Shaping a Minibinder Against a Bacterial RNA Methyltransferase

Our starting design is a helical minibinder of 89 residues that rests its first and third helices against the target, a bacterial RNA methyltransferase. Every structure and binding outcome here is a computer prediction, not a measurement.

Target sequence: MAYDEGLSFRVEEILADTSAFIAKKMFGGIGYLFRGNMTCGVIQNALIVRLSQQDYQTALQKPNTRKFEMTGKEMRGWLLVDPDGTSDDNDLKNWINSALQFSATLPPK

Starting design: SIEEEFKKVFNDFIDNVKEKKELKKYFKKFKKILKKLKKEIEEEEDEEKKEEKEKELKKMMNLIAFVLIYKFGDDEDSLVEEFVKFFKQ

Predicted complex (target, then binder):
Amino acid sequence: MAYDEGLSFRVEEILADTSAFIAKKMFGGIGYLFRGNMTCGVIQNALIVRLSQQDYQTALQKPNTRKFEMTGKEMRGWLLVDPDGTSDDNDLKNWINSALQFSATLPPK
Amino acid sequence: SIEEEFKKVFNDFIDNVKEKKELKKYFKKFKKILKKLKKEIEEEEDEEKKEEKEKELKKMMNLIAFVLIYKFGDDEDSLVEEFVKFFKQ
Repeated sequence: MAYDEGLSFRVEEILADTSAFIAKKMFGGIGYLFRGNMTCGVIQNALIVRLSQQDYQTALQKPNTRKFEMTGKEMRGWLLVDPDGTSDDNDLKNWINSALQFSATLPPK
Repeated sequence: SIEEEFKKVFNDFIDNVKEKKELKKYFKKFKKILKKLKKEIEEEEDEEKKEEKEKELKKMMNLIAFVLIYKFGDDEDSLVEEFVKFFKQ
């Protein structure tokens, strides 16, 4: 099983009000691009969100969050949120809105 | 080890690739590493170890795809598809 499709459905419902998103399936996950910039996604059973460096550092203090690491290297600004942190619809919306706020500051690709 | 080889090439890829014209040399390096892992999968007789190696191969492919999208986007020019085609050659 590559990723939690129930979670990705919930994310897509939240994003449905945003016309500029493109969904891209990946091996083992799905990513959502806003104006060509990857904004959030689902990897296995976790939500991944891209945040400002300041918001990222703050968010790591919250429960059910962890660093996203590739080959042991921290991908700063990319936060994983485990299922207990996304089970509530308002919590999920808040994470996605935070990622949208950051993504809106990036130049389009 | 295959993991150590992958980590070195991947970290260089993440840190240093800036232009699409540089991708082919990284794709060649990744292909060599992934083909070694694919051969180990084919030769593995223990079903649990084989499944573990298959999971590792998928993870490596997914990491490469993530960086391609993160660095370059992925619109009409699907770099992920280009890499997959290159790997299958």

On the binder's third helix, F66 sits among target M26, M38, F68, M70 and W78, with binder I69 and Y70 nearby, while N62 hydrogen-bonds to the backbone of target F27. The first helix lies along the target loop carrying M70, T71, K73 and M75. Each trial starts from the best design so far, our baseline.

The first trial combines I14→G, K58→R and Y70→N, at residues touching target M75, F27 and W78, respectively. Does this cost us any predicted binding? No, it holds about level, and the baseline stays. All three side-chain contacts fade, though position 70 keeps a backbone hydrogen bond to target K109. Binder V80 and V84 now meet target F27, which may compensate.

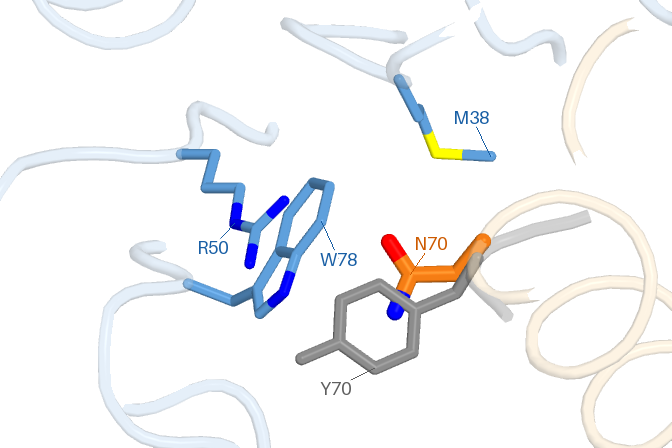
Y70→N, with the old side chain in gray, the new one in orange, and target M38, R50 and W78 in blue. Only one of the repeated predictions is pictured each time, with dashes for its possible hydrogen bonds; the discussion ignores those that don't recur across predictions.

Binder F10 lies against target M70 and T71. Might F10→W be expected to bind more poorly? Yes, poorer binding is expected. The variant cannot be placed reliably, so we can only suspect that the larger ring crowds this loop.

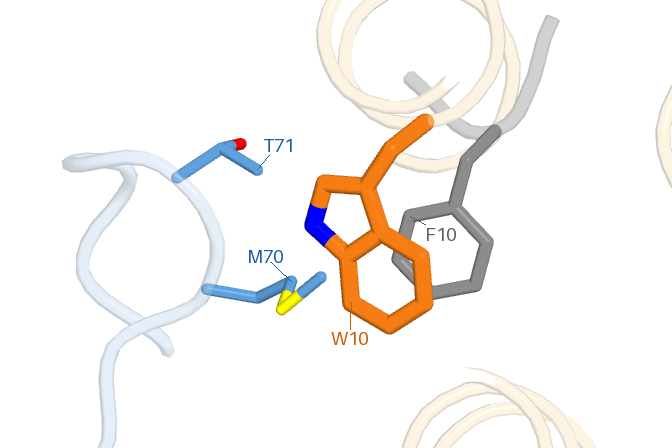
F10→W beside target M70 and T71.

V84, on the binder's fourth helix, has no lasting contact with the target. Does V84→A undermine the baseline's predicted binding? No, it builds on it greatly, and we keep the change. A84 rests on target F27, binder A65 meets target M26 and F27, and binder N62 adds a hydrogen bond to the backbone of target G28. The smaller side chain probably lets this loop settle closer.

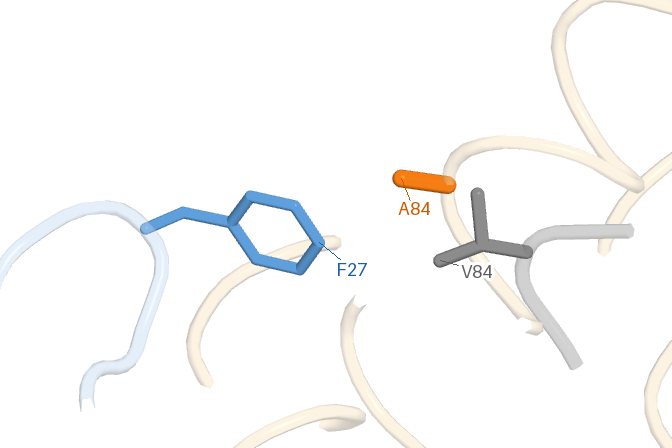
V84→A beside target F27.

Binder L63 touches target M70. Should L63→Q be considered a gain-of-binding change? Yes, predicted binding improves, and Q63 joins the baseline. Glutamine still reaches target M70, and its amide adds a hydrogen bond to the backbone of target T71. That bond, impossible for leucine's side chain, likely explains the gain.

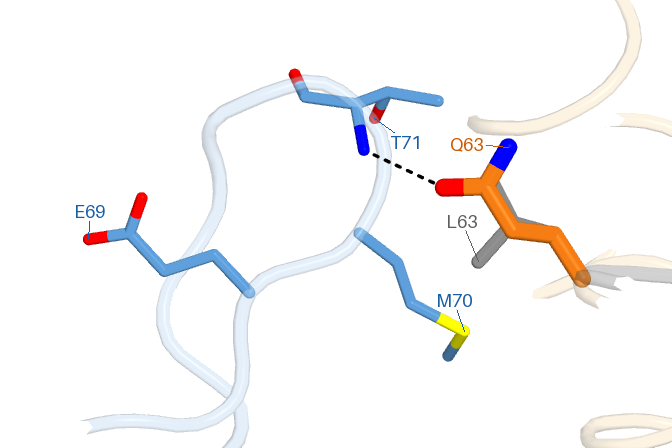
L63→Q with target E69, M70 and T71.

Binder V80 now leans on target F27. Does V80→L cost us anything? Yes, predicted binding falls. Leucine only grazes target K25, and binder Q63 loses its new hydrogen bond. The longer side chain seems to fit poorly beside target F27 and shift the binder.

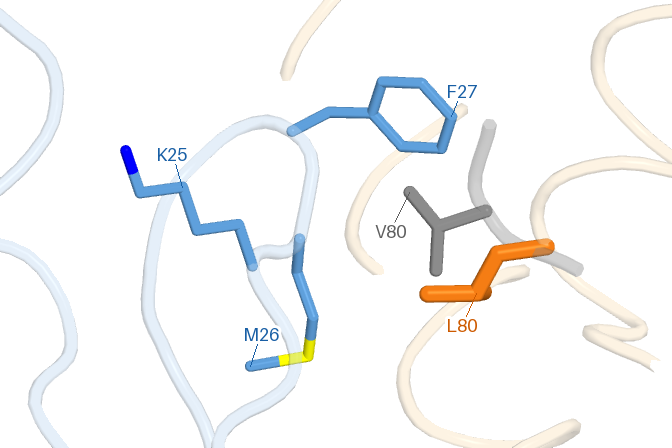
V80→L near target K25, M26 and F27.

Binder D15 forms a salt bridge with target K73. Might we expect poorer binding from D15→N? No, predicted binding is similar, and the baseline keeps D15. Neutral asparagine makes no stable contact, which suggests that the bridge contributes little, as is common when water competes for charged groups.

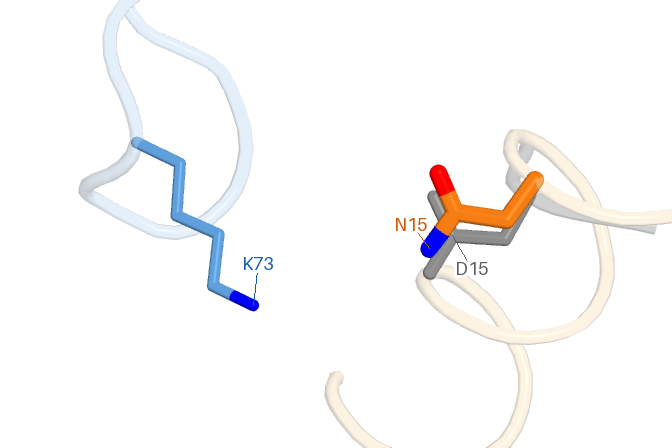
D15→N beside target K73.

Binder I69 nestles among target K24, M26, L33 and M38. Does I69→P undermine what the baseline does well? Yes, predicted binding drops sharply, and no dependable arrangement of the complex emerges. Proline lacks the backbone hydrogen that a helix needs, so it probably distorts the third helix as well as disturbing the packing.

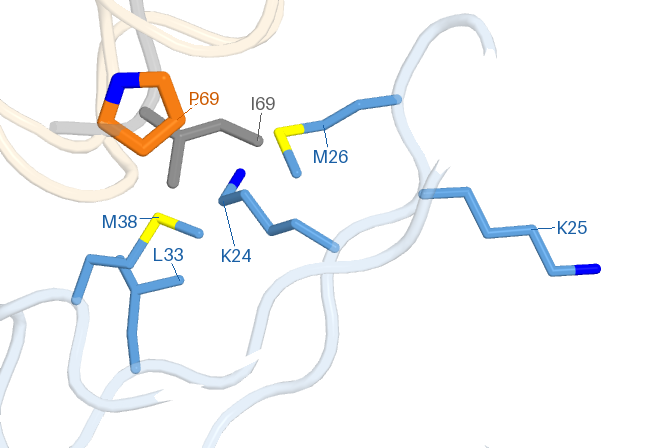
I69→P among target K24, M26, L33 and M38.

Binder F66 fills a pocket lined by target M26, M38, I43, I48, F68, M70 and W78. Should F66→Y count as a gain? No, it loses predicted binding. Tyrosine keeps most of these neighbours but leaves target M38, and binder N62 trades its bonds to the backbone of target F27 and G28 for one to M26. The hydroxyl likely suits this oily pocket poorly.

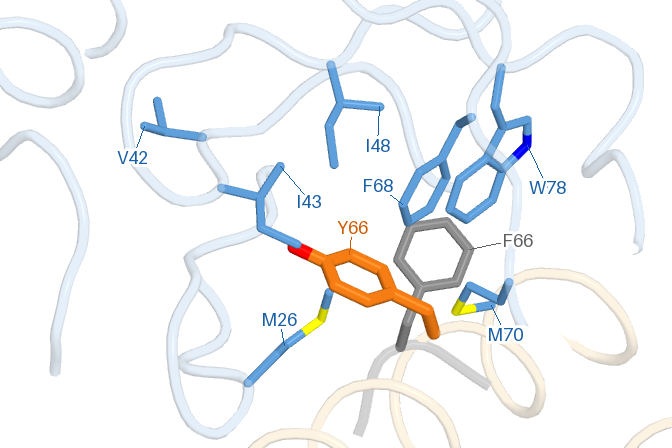
F66→Y among target M26, I43, I48, F68, M70 and W78.

Now take I69→L, Y70→M and K88→L together. Binder I69 touches the patch around target L33, Y70 meets target W78 and K109, and K88 has no regular partner. Is there a cost in predicted binding? Yes, binding is lost. Contact with target L33 disappears, along with the hydrogen bonds to target K109 and T71, although binder D74 gains a salt bridge to target K24. We cannot assign the loss to any one change.

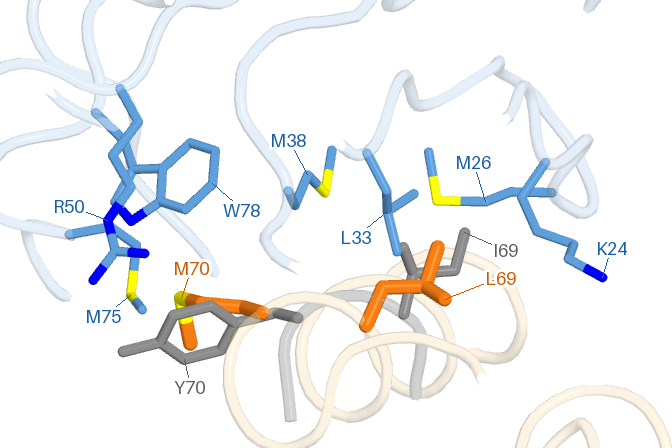
I69→L and Y70→M with target K24, M26, L33, M38, M75 and W78.

Return to binder F10, against target M70 and T71. Might F10→I be expected to bind more poorly? Yes, far more poorly. Isoleucine touches only target T71, binder Q63 loses its hydrogen bond, and binder F66 slips from target M26 and M38. With both a larger and a smaller replacement disfavored, phenylalanine appears to match the available space.

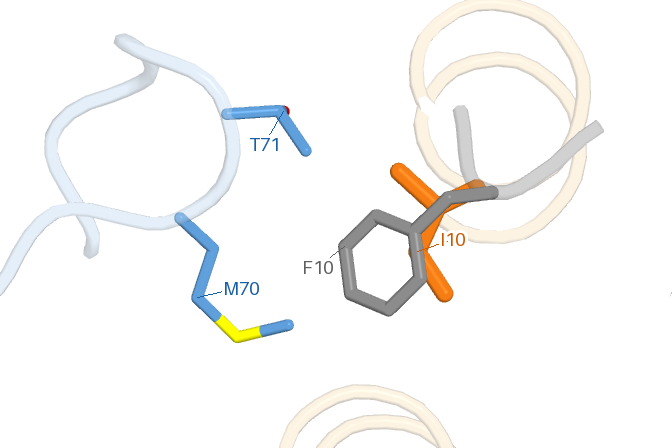
F10→I beside target M70 and T71.

The next trial joins I14→F, S78→N and E82→M. Of the old residues, only I14 consistently touches the target, at M75. Do these changes undermine the baseline? No, they improve its predicted binding, and all three carry forward. F14 spans target M70 and M75, N78 and M82 find no partner, and binder D15 loses its salt bridge. Aromatic packing against methionines is a plausible cause, but the trial does not isolate it.

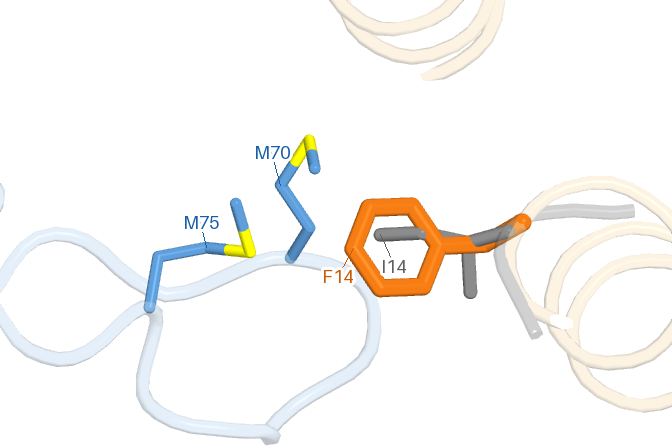
I14→F with target M70 and M75.

Binder Q63 touches target M70 and bonds to the backbone of target T71. Should Q63→A be considered a gain? No, predicted binding declines. Alanine cannot make that bond and scarcely reaches target M70, which binder F14 also leaves. Both glutamine's length and its amide appear useful.

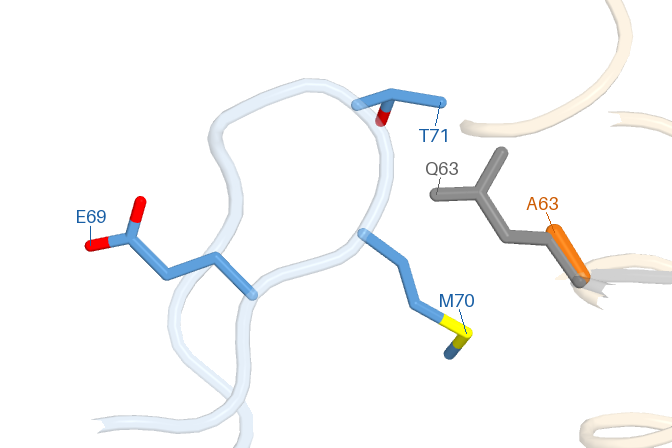
Q63→A with target E69, M70 and T71.

Binder F66 still occupies the target's hydrophobic pocket. Does F66→S cost us anything? Yes, a great deal of predicted binding. Serine bonds to the backbone of target F27 and retains contact with target M70, but abandons the rest of the pocket, while binder N62 loses its bonds to the target backbone. A new hydrogen bond apparently cannot replace a buried ring.

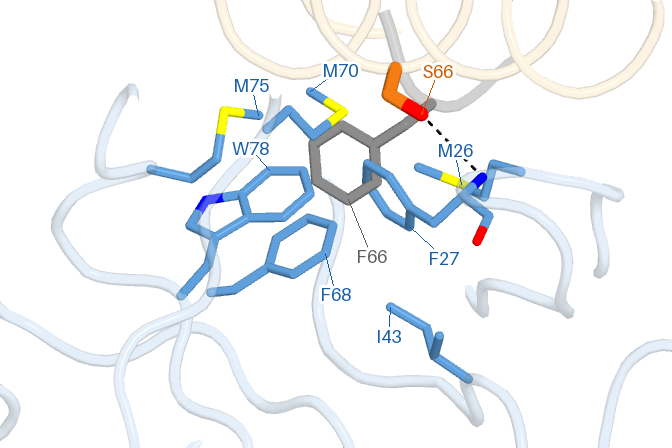
F66→S among target M26, F27, F68, M70 and W78.

Binder A65 sits against target M26 and F27. Might A65→Y weaken binding? Yes, much poorer binding is expected. Tyrosine keeps only target F27, and binder N62 loses its hold on target G28. The bulky ring probably pushes away a loop that alanine allows close.

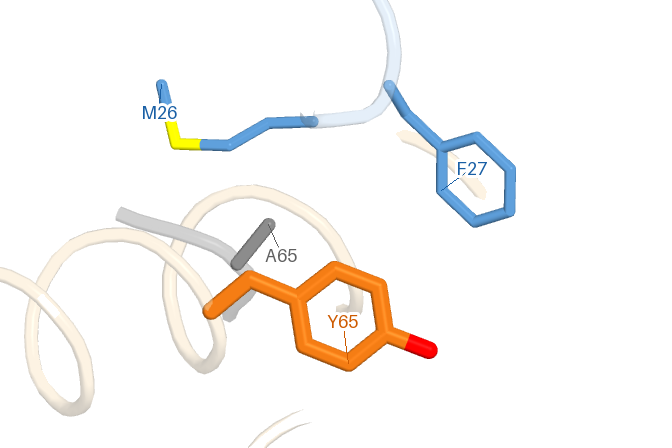
A65→Y beside target M26 and F27.

Binder F14 bridges target M70 and M75. Does F14→L undermine the baseline's predicted binding? No, it keeps pace, and F14 stays. Leucine touches only target M75, while the salt bridge from binder D15 to target K73 returns. The ring's extra contact therefore seems dispensable, a caution against crediting it with the earlier gain.

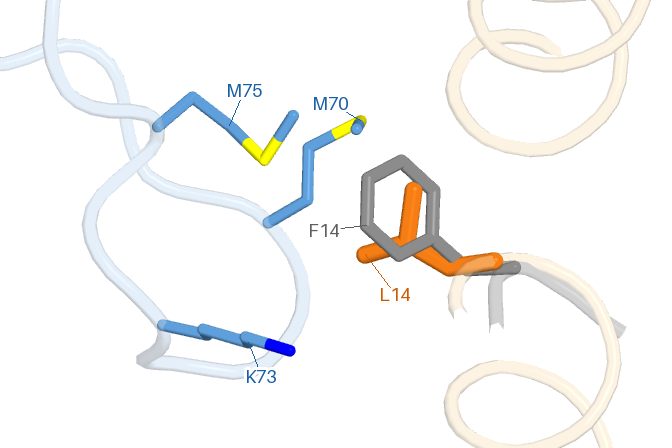
F14→L with target M70, K73 and M75.

Consider F14→M, N62→A and D74→F. Binder F14 touches target M70 and M75, N62 bonds to the backbone of target F27 and G28, and D74 rests on target I22. Should this combination count as a gain? No, predicted binding falls steeply. A62 touches target F27 without those bonds, M14 meets target K73 and M75, and F74 merely brushes target K24. Removing the asparagine is a reasonable suspect, though it is never tested alone.

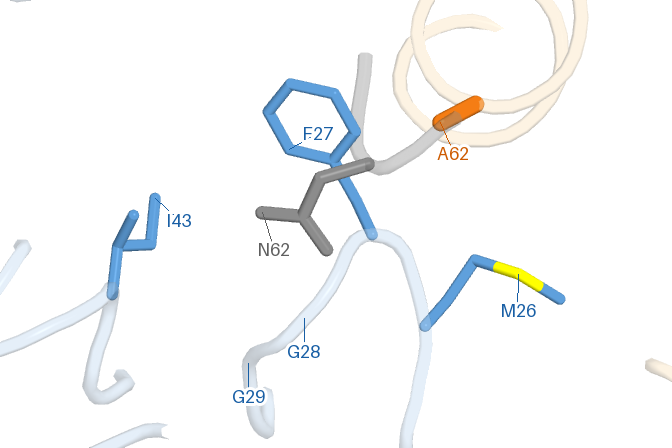
N62→A beside target M26, F27, G28 and G29.

Now combine F14→I, K58→Y and K71→D. Binder F14 lies on its methionine pair, while K58 skims target A2, F27 and G28, and K71 skims target K109. Does this cost us predicted binding? Yes, it weakens. I14 hardly reaches target M70 and D71 has no stable partner. New contacts, including binder Y58 on target M1 and binder Y70 bonding to target R50, seem not to compensate, but the individual effects cannot be separated.

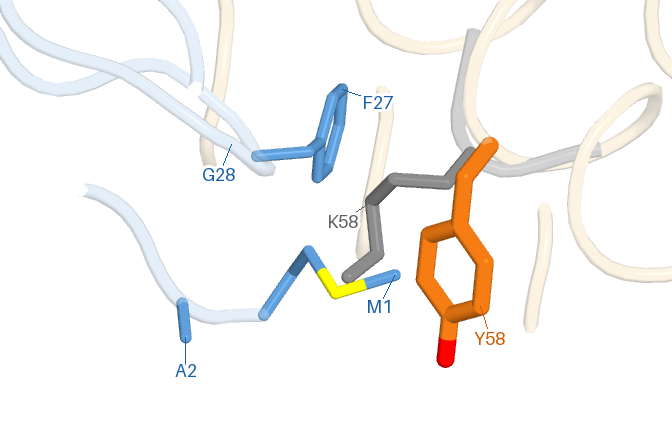
K58→Y near target M1, A2, F27 and G28.

The best design overall carries I14→F, L63→Q, S78→N, E82→M and V84→A. It is predicted to bind far better than the start, and its interface is modelled with confidence.

Final design: SIEEEFKKVFNDFFDNVKEKKELKKYFKKFKKILKKLKKEIEEEEDEEKKEEKEKELKKMMNQIAFVLIYKFGDDEDNLVEMFAKFFKQ

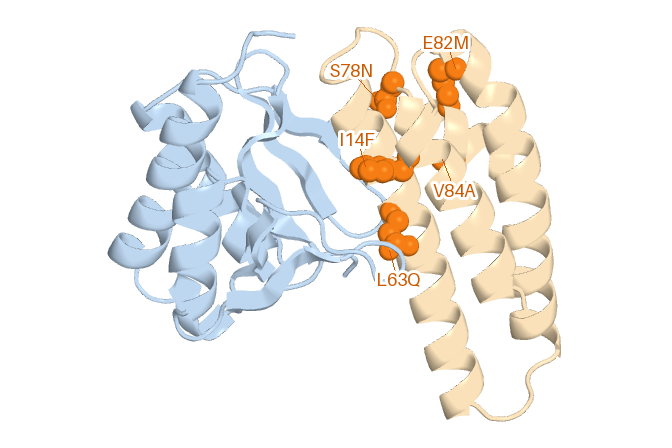
The final complex, with the target in pale blue, the binder in pale orange, and side chains that differ from the start as orange spheres.

So what does this target want from a binder? The predictions favor a hydrophobic centre, with binder F66 in the pocket around target M38 and W78, I69 beside it on an unbroken helix, and F10 against target M70 and T71. They also favor amides that reach the target's loop backbones: binder N62 for target F27 and G28, and binder Q63 for target T71. Around target F27, they prefer small side chains, with alanine at binder positions 65 and 84 and valine over leucine at 80.

Binder position 14 accepts phenylalanine or leucine, and the charge at 15 appears optional. The predictions advise against adding bulk beside target F27, putting proline at binder position 69, resizing the side chain at 10, or placing a hydroxyl-bearing residue at 66.